# Minibinder variants against maize thioredoxin M

The target is the thioredoxin domain of chloroplastic M-type thioredoxin from Zea mays.

Target sequence: SKNAVDEVVVADEKNWDGLVMACETPVLVEFWAPWCGPCRMIAPVIDELAKDYAGKITCCKVNTDDSPNVASTYGIRSIPTVLIFKGGEKKESVIGAVPKSTLTTLIDKYIG

Starting binder sequence: NLLELIEAFSFNFESFVKQFEIFLEHVKNASDSEEDMEYLRYYFEEFGVDLAKLEKLRIEIGKLL

The two are predicted to dock like this:
């Protein structure tokens, strides 16, 4: 089993493969940047999900200014964008500052 | 350099436009409730961050031209 923490983990180009691609449980990844106002709206939601789903998913964030190649690989053209991975494969893509319930509905599809 | 700044501006601008389109969907789906209106106000106000970044980049690009 993979590292199941209760806080959002920073993902970048160096740890992406180990943290996201090799993880056996689902991984939720938020793409963000400091210049992104709506990213501030979703940040506390991601923090809550990390706590609520501790042991069931890993929640990560990627600063697109610091890790442009990861963002490019997944075609990130706007932020915030949340991706959900399972088994090293992208399963969901959510664009925008969405309510927590939108994300929990999607997460619940992959933790059973 | 100039290309990097132009590319940053482009990404910031495209992201802003997409997020504004999402904001418009929220407006179309919102009720008249205080909760929905407060959420819309907050979402709209947060675009001030995006706009400030775009202006800063515009100024920096202008220094190189």
């Amino acid at each position: 089993s993979k590292n199941a923490v209760d806080e959002v983990v920073v993902a970048d180009e160096k740890n992406w493969d180990g943290l996201v691609m090799a993880c056996e449980t689902p991984v939720l990844v938020e793409f963000w940047a400091p210049w992104c106002g709506p990213c501030r709206m979703i940040a506390p939601v991601i923090d809550e999900l990390a706590k609520d789903y501790a042991g069931k998913i890993t929640c990560c964030k990627v600063n697109t200014d610091d890790s442009p190649n990861v963002a490019s690989t997944y075609g990130i053209r706007s932020i915030p964008t949340v991706l959900i991975f399972k088994g090293g494969e992208k399963k969901e893509s959510v664009i925008g500052a969405v309510p927590k319930s939108t994300l929990t509905t999607l997460i619940d599809k992959y933790i059973g | 350099n100039l290309l990097e700044l132009i590319e940053a501006f482009s990404f910031n601008f495209e992201s802003f436009v997409k997020q504004f389109e999402i904001f418009l969907e929220h407006v179309k789906n919102a009720s008249d409730s205080e909760e929905d209106m407060e959420y819309l106000r907050y979402y709209f106000e947060e675009f001030g961050v995006d706009l400030a970044k775009l202006e800063k980049l515009r100024i920096e690009i202008g220094k190189l031209l």

All structures and binding effects described here are computed predictions, and none has been measured.

## 1. E14G and E46D

Together, E14G in the binder's first helix and E46D in its second are predicted to weaken binding relative to the starting design, our first reference. In that design, binder Glu14 forms a salt bridge with target Arg77, while binder Glu46 pairs with target Arg40 and lies against Gly37, Pro38 and Met41.

The mutant cannot be placed reliably on the target, so its contacts are unknown. Glycine tends to destabilize helices and aspartate has less reach than glutamate, but neither change can be blamed alone. Both are dropped.

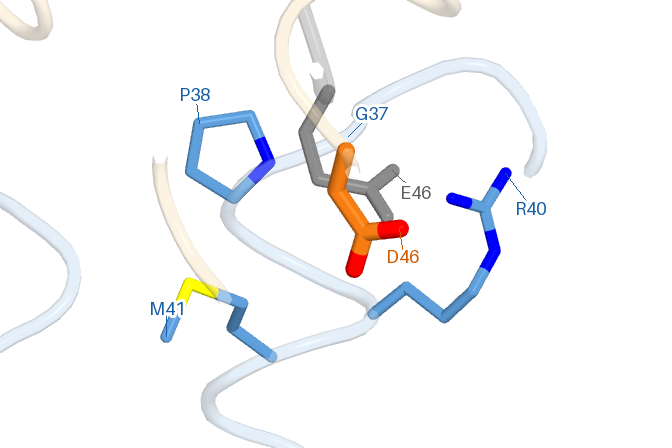
E46D beside target Gly37, Pro38, Arg40 and Met41, with the old side chain in gray, the new one in orange and target residues in blue. Dashes in these pictures mark polar contacts in a single prediction; a bond that most other predictions lack is treated as absent in the text.

## 2. E46S

E46S is predicted to strengthen binding, and this mutant becomes the reference. Serine gives up the salt bridge to target Arg40 but still touches Gly37, Pro38 and Met41. Nearby, binder Tyr43 gains a hydrogen bond to the backbone of target Ala97. A smaller side chain may let the second helix settle better, and an exposed salt bridge is often worth little because water competes for both charges.

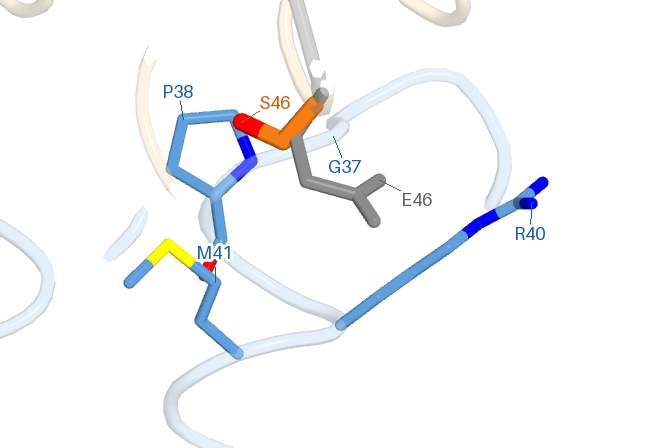
E46S with target Gly37, Pro38, Arg40 and Met41.

## 3. Y39F

Y39F, in the second helix, also strengthens predicted binding and is carried forward. Binder Tyr39 touches target Met41 and hydrogen-bonds to the Ala97 backbone. Phenylalanine loses that bond, keeps Met41 and adds target Val98 and Pro99, while binder His26 now bonds to the Ala97 backbone. The likely benefit is that a nonpolar ring suits this hydrophobic patch, with another residue taking over the polar role.

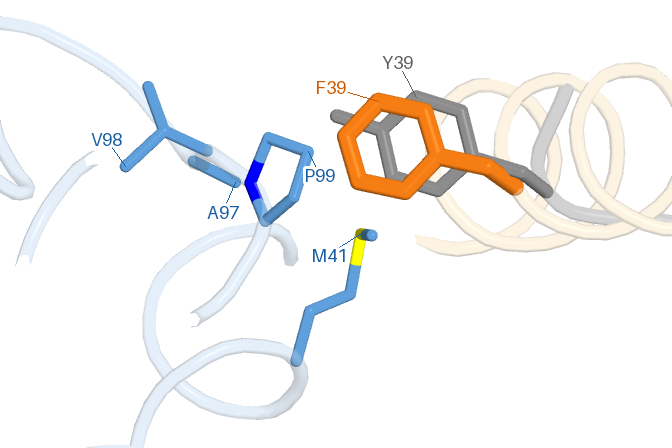
Y39F among target Met41, Ala97, Val98 and Pro99.

## 4. Q19Y

In the first helix, Q19Y is predicted to weaken binding greatly, so the reference stands. Binder Gln19 hydrogen-bonds to target Ser78 and to the backbone of Ile79, and also rests against Ile79. The tyrosine mutant has no dependable bound structure. A bulky, rigid ring probably cannot reproduce the hydrogen bonds of an amide so close to the target's main chain.

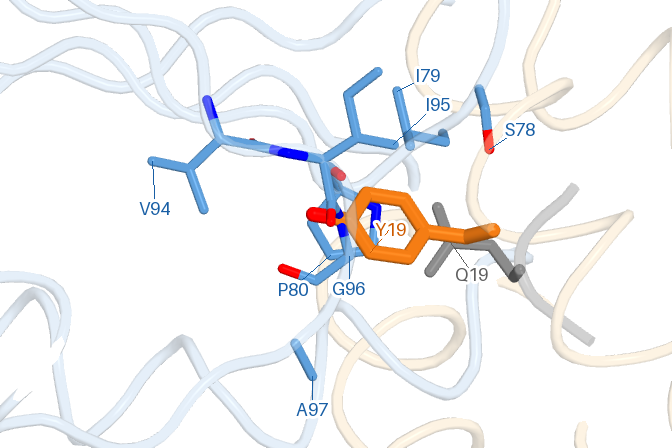
Q19Y, laid onto the reference pose, near target Ser78 to Pro80 and Val94 to Ala97.

## 5. S15T

A large loss of predicted binding follows from S15T, which is not kept. Binder Ser15, in the first helix, sits against target Trp35 and Ser78. It hydrogen-bonds to the Ile79 backbone and, through its own backbone, to Ser78. Threonine retains only the Trp35 contact.

The effect spreads, as binder Glu14, Lys18 and Gln19 lose their packing against target Arg77, Ile95 and Ile79, respectively. This suggests a site so tight that an added methyl group displaces the helix.

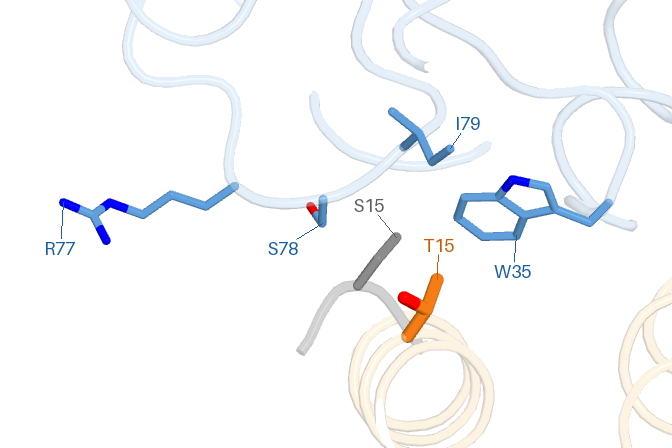
S15T next to target Trp35, Arg77, Ser78 and Ile79.

## 6. Q19A

Q19A is predicted to weaken binding severely and is set aside. Alanine has no side-chain group to replace the hydrogen bonds from binder Gln19 to target Ser78 and Ile79, and the mutant's position on the target is uncertain. Since alanine is small and favors helices, crowding or a disrupted helix is an unlikely cause. The missing amide is the more plausible one.

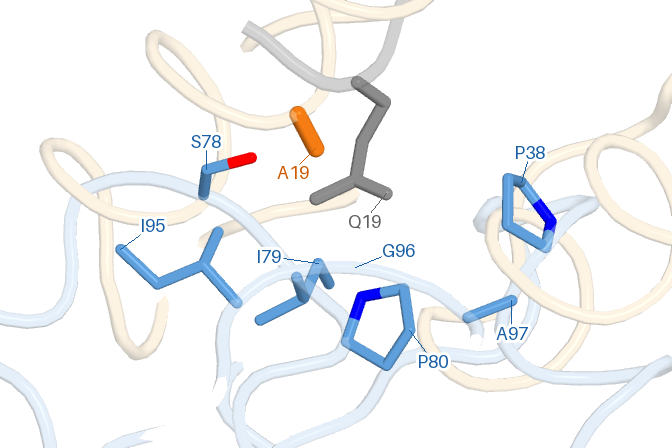
Q19A, superimposed on the reference pose, with target Pro38, Ser78 to Pro80 and Ile95 to Ala97.

## 7. Q19I

With Q19I, predicted binding is again far weaker, and the reference keeps its glutamine. No trustworthy bound arrangement emerges. Isoleucine could in principle pack against target Ile79, as binder Gln19 does, but its side chain cannot hydrogen-bond to the backbone there. Hydrophobic bulk appears to be no substitute for a polar partner.

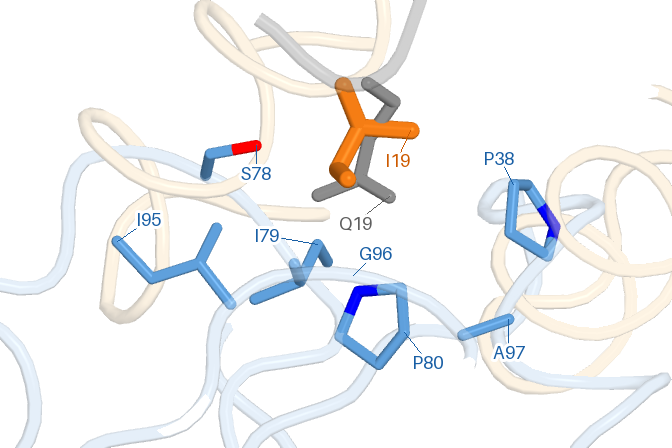
Q19I, overlaid on the reference pose, with target Pro38, Ser78 to Pro80 and Ile95 to Ala97.

## 8. S15D

S15D is predicted to weaken binding and is discarded. Aspartate touches target Trp35 but loses serine's interactions with Ser78 and the Ile79 backbone. Binder Phe11 and Glu14 no longer pack against target Arg77, and binder Lys18 trades its contact with target Ile95 for a hydrogen bond to the Arg77 backbone. The larger, charged side chain seems to fit poorly here and to shift its neighbors.

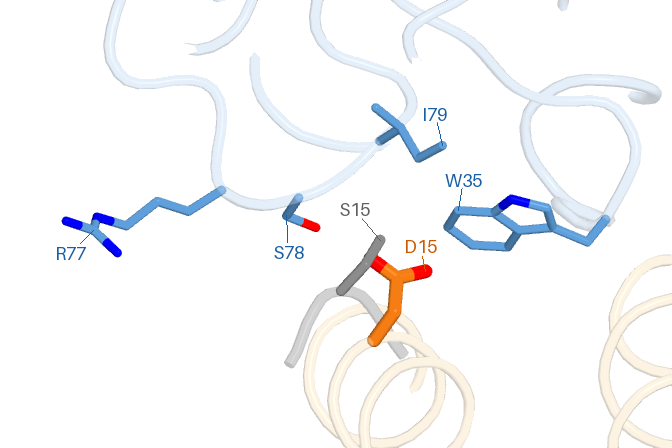
S15D alongside target Trp35, Arg77, Ser78 and Ile79.

## 9. N12A

Predicted binding strengthens with N12A, making this mutant the new reference. Both asparagine and alanine at this first-helix position touch target Trp35. Elsewhere, binder Phe11 gains a contact with target Ile79, while binder Phe39 loses its contact with target Val98. That exchange does not clearly explain the gain. Alanine may help by stabilizing the helix and offering the tryptophan a small nonpolar surface.

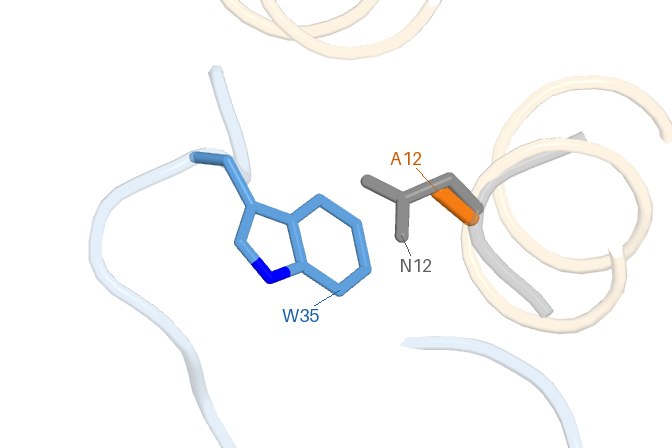
N12A beside target Trp35.

## 10. Y43A and F47Y

Combining Y43A and F47Y in the second helix is predicted to weaken binding sharply, and neither is retained. Binder Tyr43 spans target Pro38, Met41 and Ala97 and bonds to the Ala97 backbone, whereas alanine reaches only Met41. Either ring at binder position 47 touches target Pro38.

Binder Ser15 and Gln19 also lose their hydrogen bonds to target Ser78, and binder Ser46 parts from target Pro38. Removal of the Tyr43 ring looks like the main cause, but the paired changes cannot establish this.

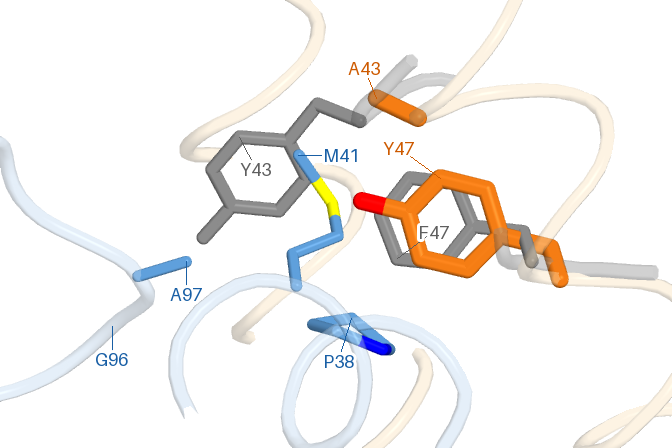
Y43A and F47Y with target Pro38, Met41, Gly96 and Ala97.

## 11. F11W and A12F

The first-helix pair F11W and A12F is predicted to weaken binding, leaving the reference unchanged. Tryptophan keeps the contacts of binder Phe11 with target Trp35 and Arg77 but loses Ile79. Phenylalanine at position 12 touches Trp35, as alanine does.

Although binder Phe39 regains target Val98, binder Ser15 loses its bond to target Ser78, and binder Glu14 and Gln19 lose packing against target Arg77 and Pro38, respectively. The added bulk may push the helix out of place, though either change could be responsible.

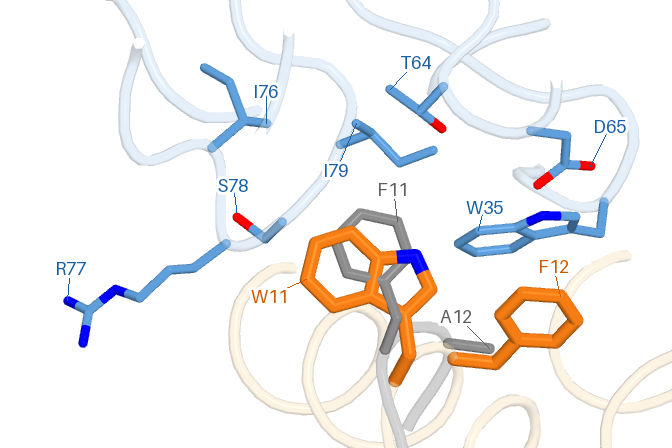
F11W and A12F amid target Trp35, Thr64, Asp65 and Ile76 to Ile79.

## 12. Q19N

Q19N is predicted to strengthen binding and enters the reference. Asparagine preserves glutamine's contact with target Pro38 and its hydrogen bond to the Ile79 backbone, while giving up the Ser78 bond and the packing against Ile79. Binder Ser15 also loses its bond to target Ser78, and binder Phe39 recovers target Val98.

Set against tyrosine, alanine and isoleucine, this result suggests that position 19 needs an amide able to reach the target's backbone. The contacts do not show why the shorter amide does better, although it has less flexibility to lose on binding.

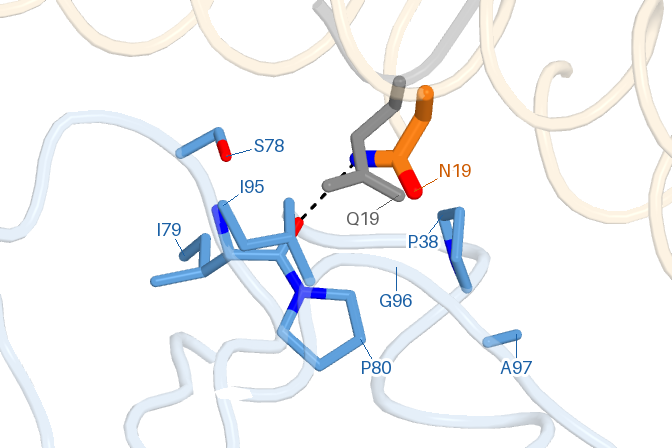
Q19N near target Pro38, Ser78 to Pro80 and Ile95 to Ala97.

## 13. V49Y and K53Y

Made together in the second helix, V49Y and K53Y are predicted to strengthen binding, and both are carried forward. Binder Val49 touches target Trp35, Gly37 and Arg40, and tyrosine keeps Gly37 and Arg40. At binder position 53, tyrosine replaces lysine against Trp35. No new target residue is reached, so the gain may come from broad rings covering the same surface better. The share due to each change is unknown.

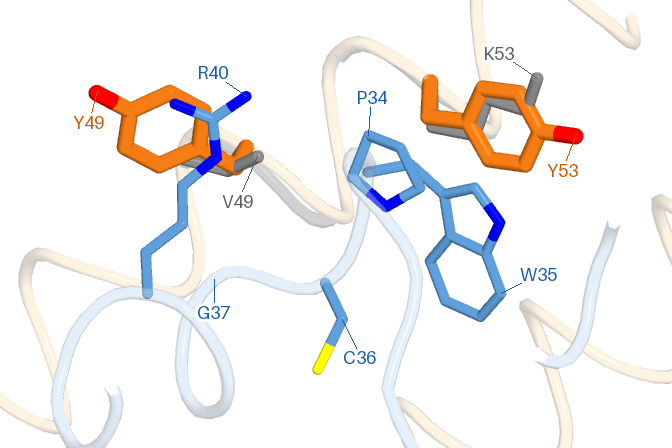
V49Y and K53Y beside target Pro34 to Gly37 and Arg40.

## 14. S15L

S15L weakens predicted binding, so serine stays. Leucine lies against target Trp35, Ser78 and Ile79 but lacks serine's hydrogen bond to the Ile79 backbone. Binder Phe11 loses target Arg77 and Ile79, and the salt bridge from binder Glu14 to Arg77 breaks. Threonine, aspartate and leucine all lose the Ile79 bond and disturb neighboring contacts, which suggests that both serine's size and its hydroxyl matter.

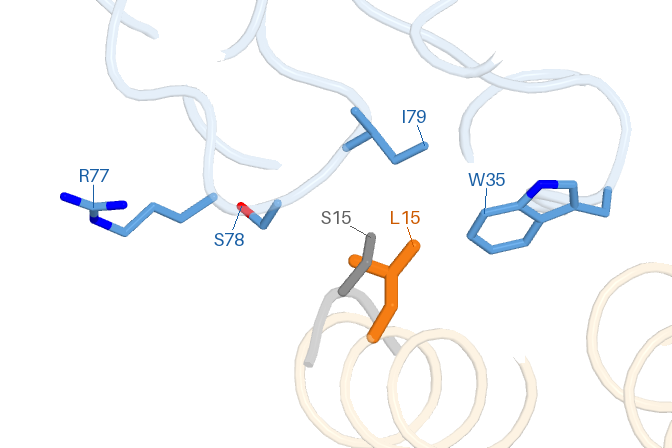
S15L with target Trp35, Arg77, Ser78 and Ile79.

## 15. E14D

E14D leaves predicted binding about the same and is not adopted. Binder Glu14 rests against target Arg77 and forms a salt bridge with it, whereas the shorter aspartate only grazes the arginine. This ion pair apparently contributes little.

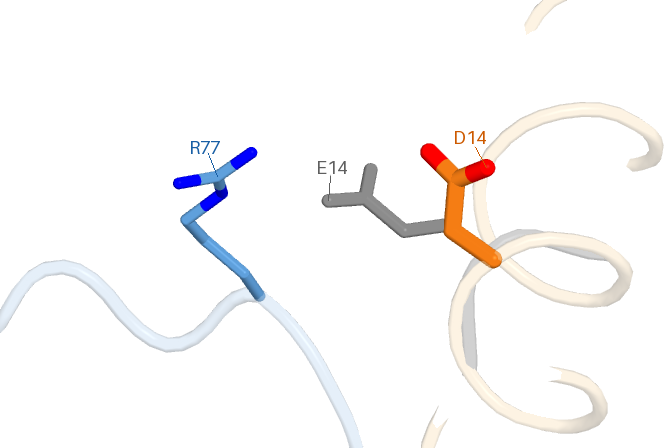
E14D opposite target Arg77.

## 16. E14H

Little difference in binding is predicted for E14H, and the reference again keeps glutamate. Histidine maintains the packing against target Arg77 without the salt bridge. This supports the inference that binder position 14 does not need a negative charge.

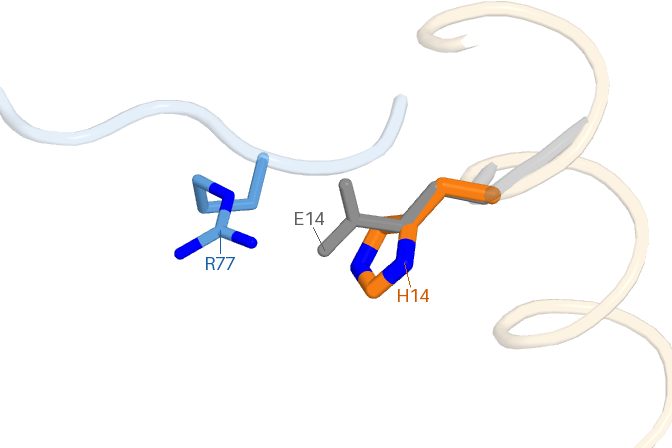
E14H next to target Arg77.

## 17. Y53F

Y53F is predicted to leave binding essentially unchanged, so tyrosine remains. Both rings lie against target Trp35. Because the two residues differ only by a hydroxyl, the contact probably depends on the ring itself.

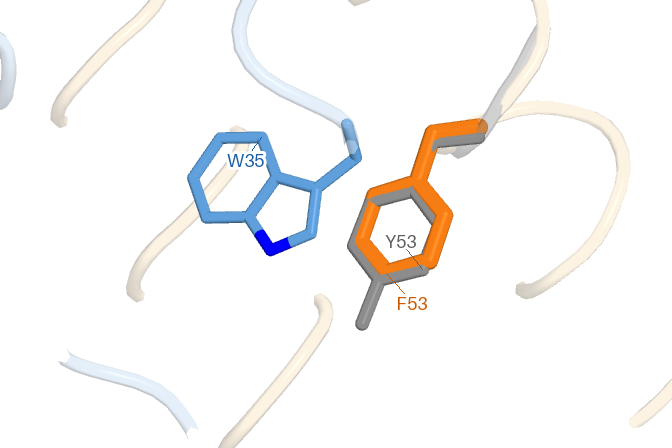
Y53F alongside target Trp35.

## The final design

The best design overall is mutant 13, which carries N12A, Q19N, Y39F, E46S, V49Y and K53Y. It is predicted to bind far more strongly than the starting design, and its interface is modelled with confidence.

Final binder sequence: NLLELIEAFSFAFESFVKNFEIFLEHVKNASDSEEDMEFLRYYFESFGYDLAYLEKLRIEIGKLL

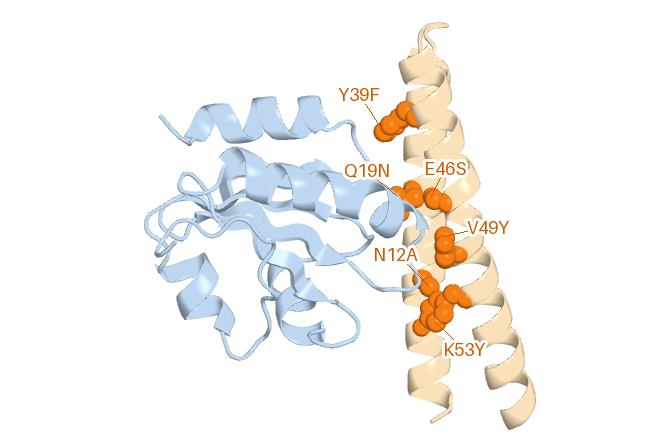
The whole final complex, with the target in pale blue, the binder in pale orange and side chains that differ from the start as orange spheres.

## What this target wants from a binder

On the binder's first helix, the predictions favor compact polar side chains that hydrogen-bond to the backbone of target Ile79: serine at position 15 and an amide at 19, preferably asparagine. Beside them, binder Phe11 and a small Ala12 suit target Trp35. Position 14 is more tolerant, accepting glutamate, aspartate or histidine.

On the second helix, they favor aromatic rings around a small Ser46. Binder Phe39 covers target Met41, Val98 and Pro99, and binder Tyr43 links target Pro38 and Met41 to the Ala97 backbone. Tyrosines at binder positions 49 and 53 are favored as a pair, with phenylalanine serving about as well at 53.

The predictions argue against enlarging binder Ser15 or removing the amide at 19. They also disfavor the combinations F11W with A12F, Y43A with F47Y, and E14G with E46D. Salt bridges to target Arg40 and Arg77 appear dispensable, so backbone hydrogen bonds and close nonpolar packing deserve priority.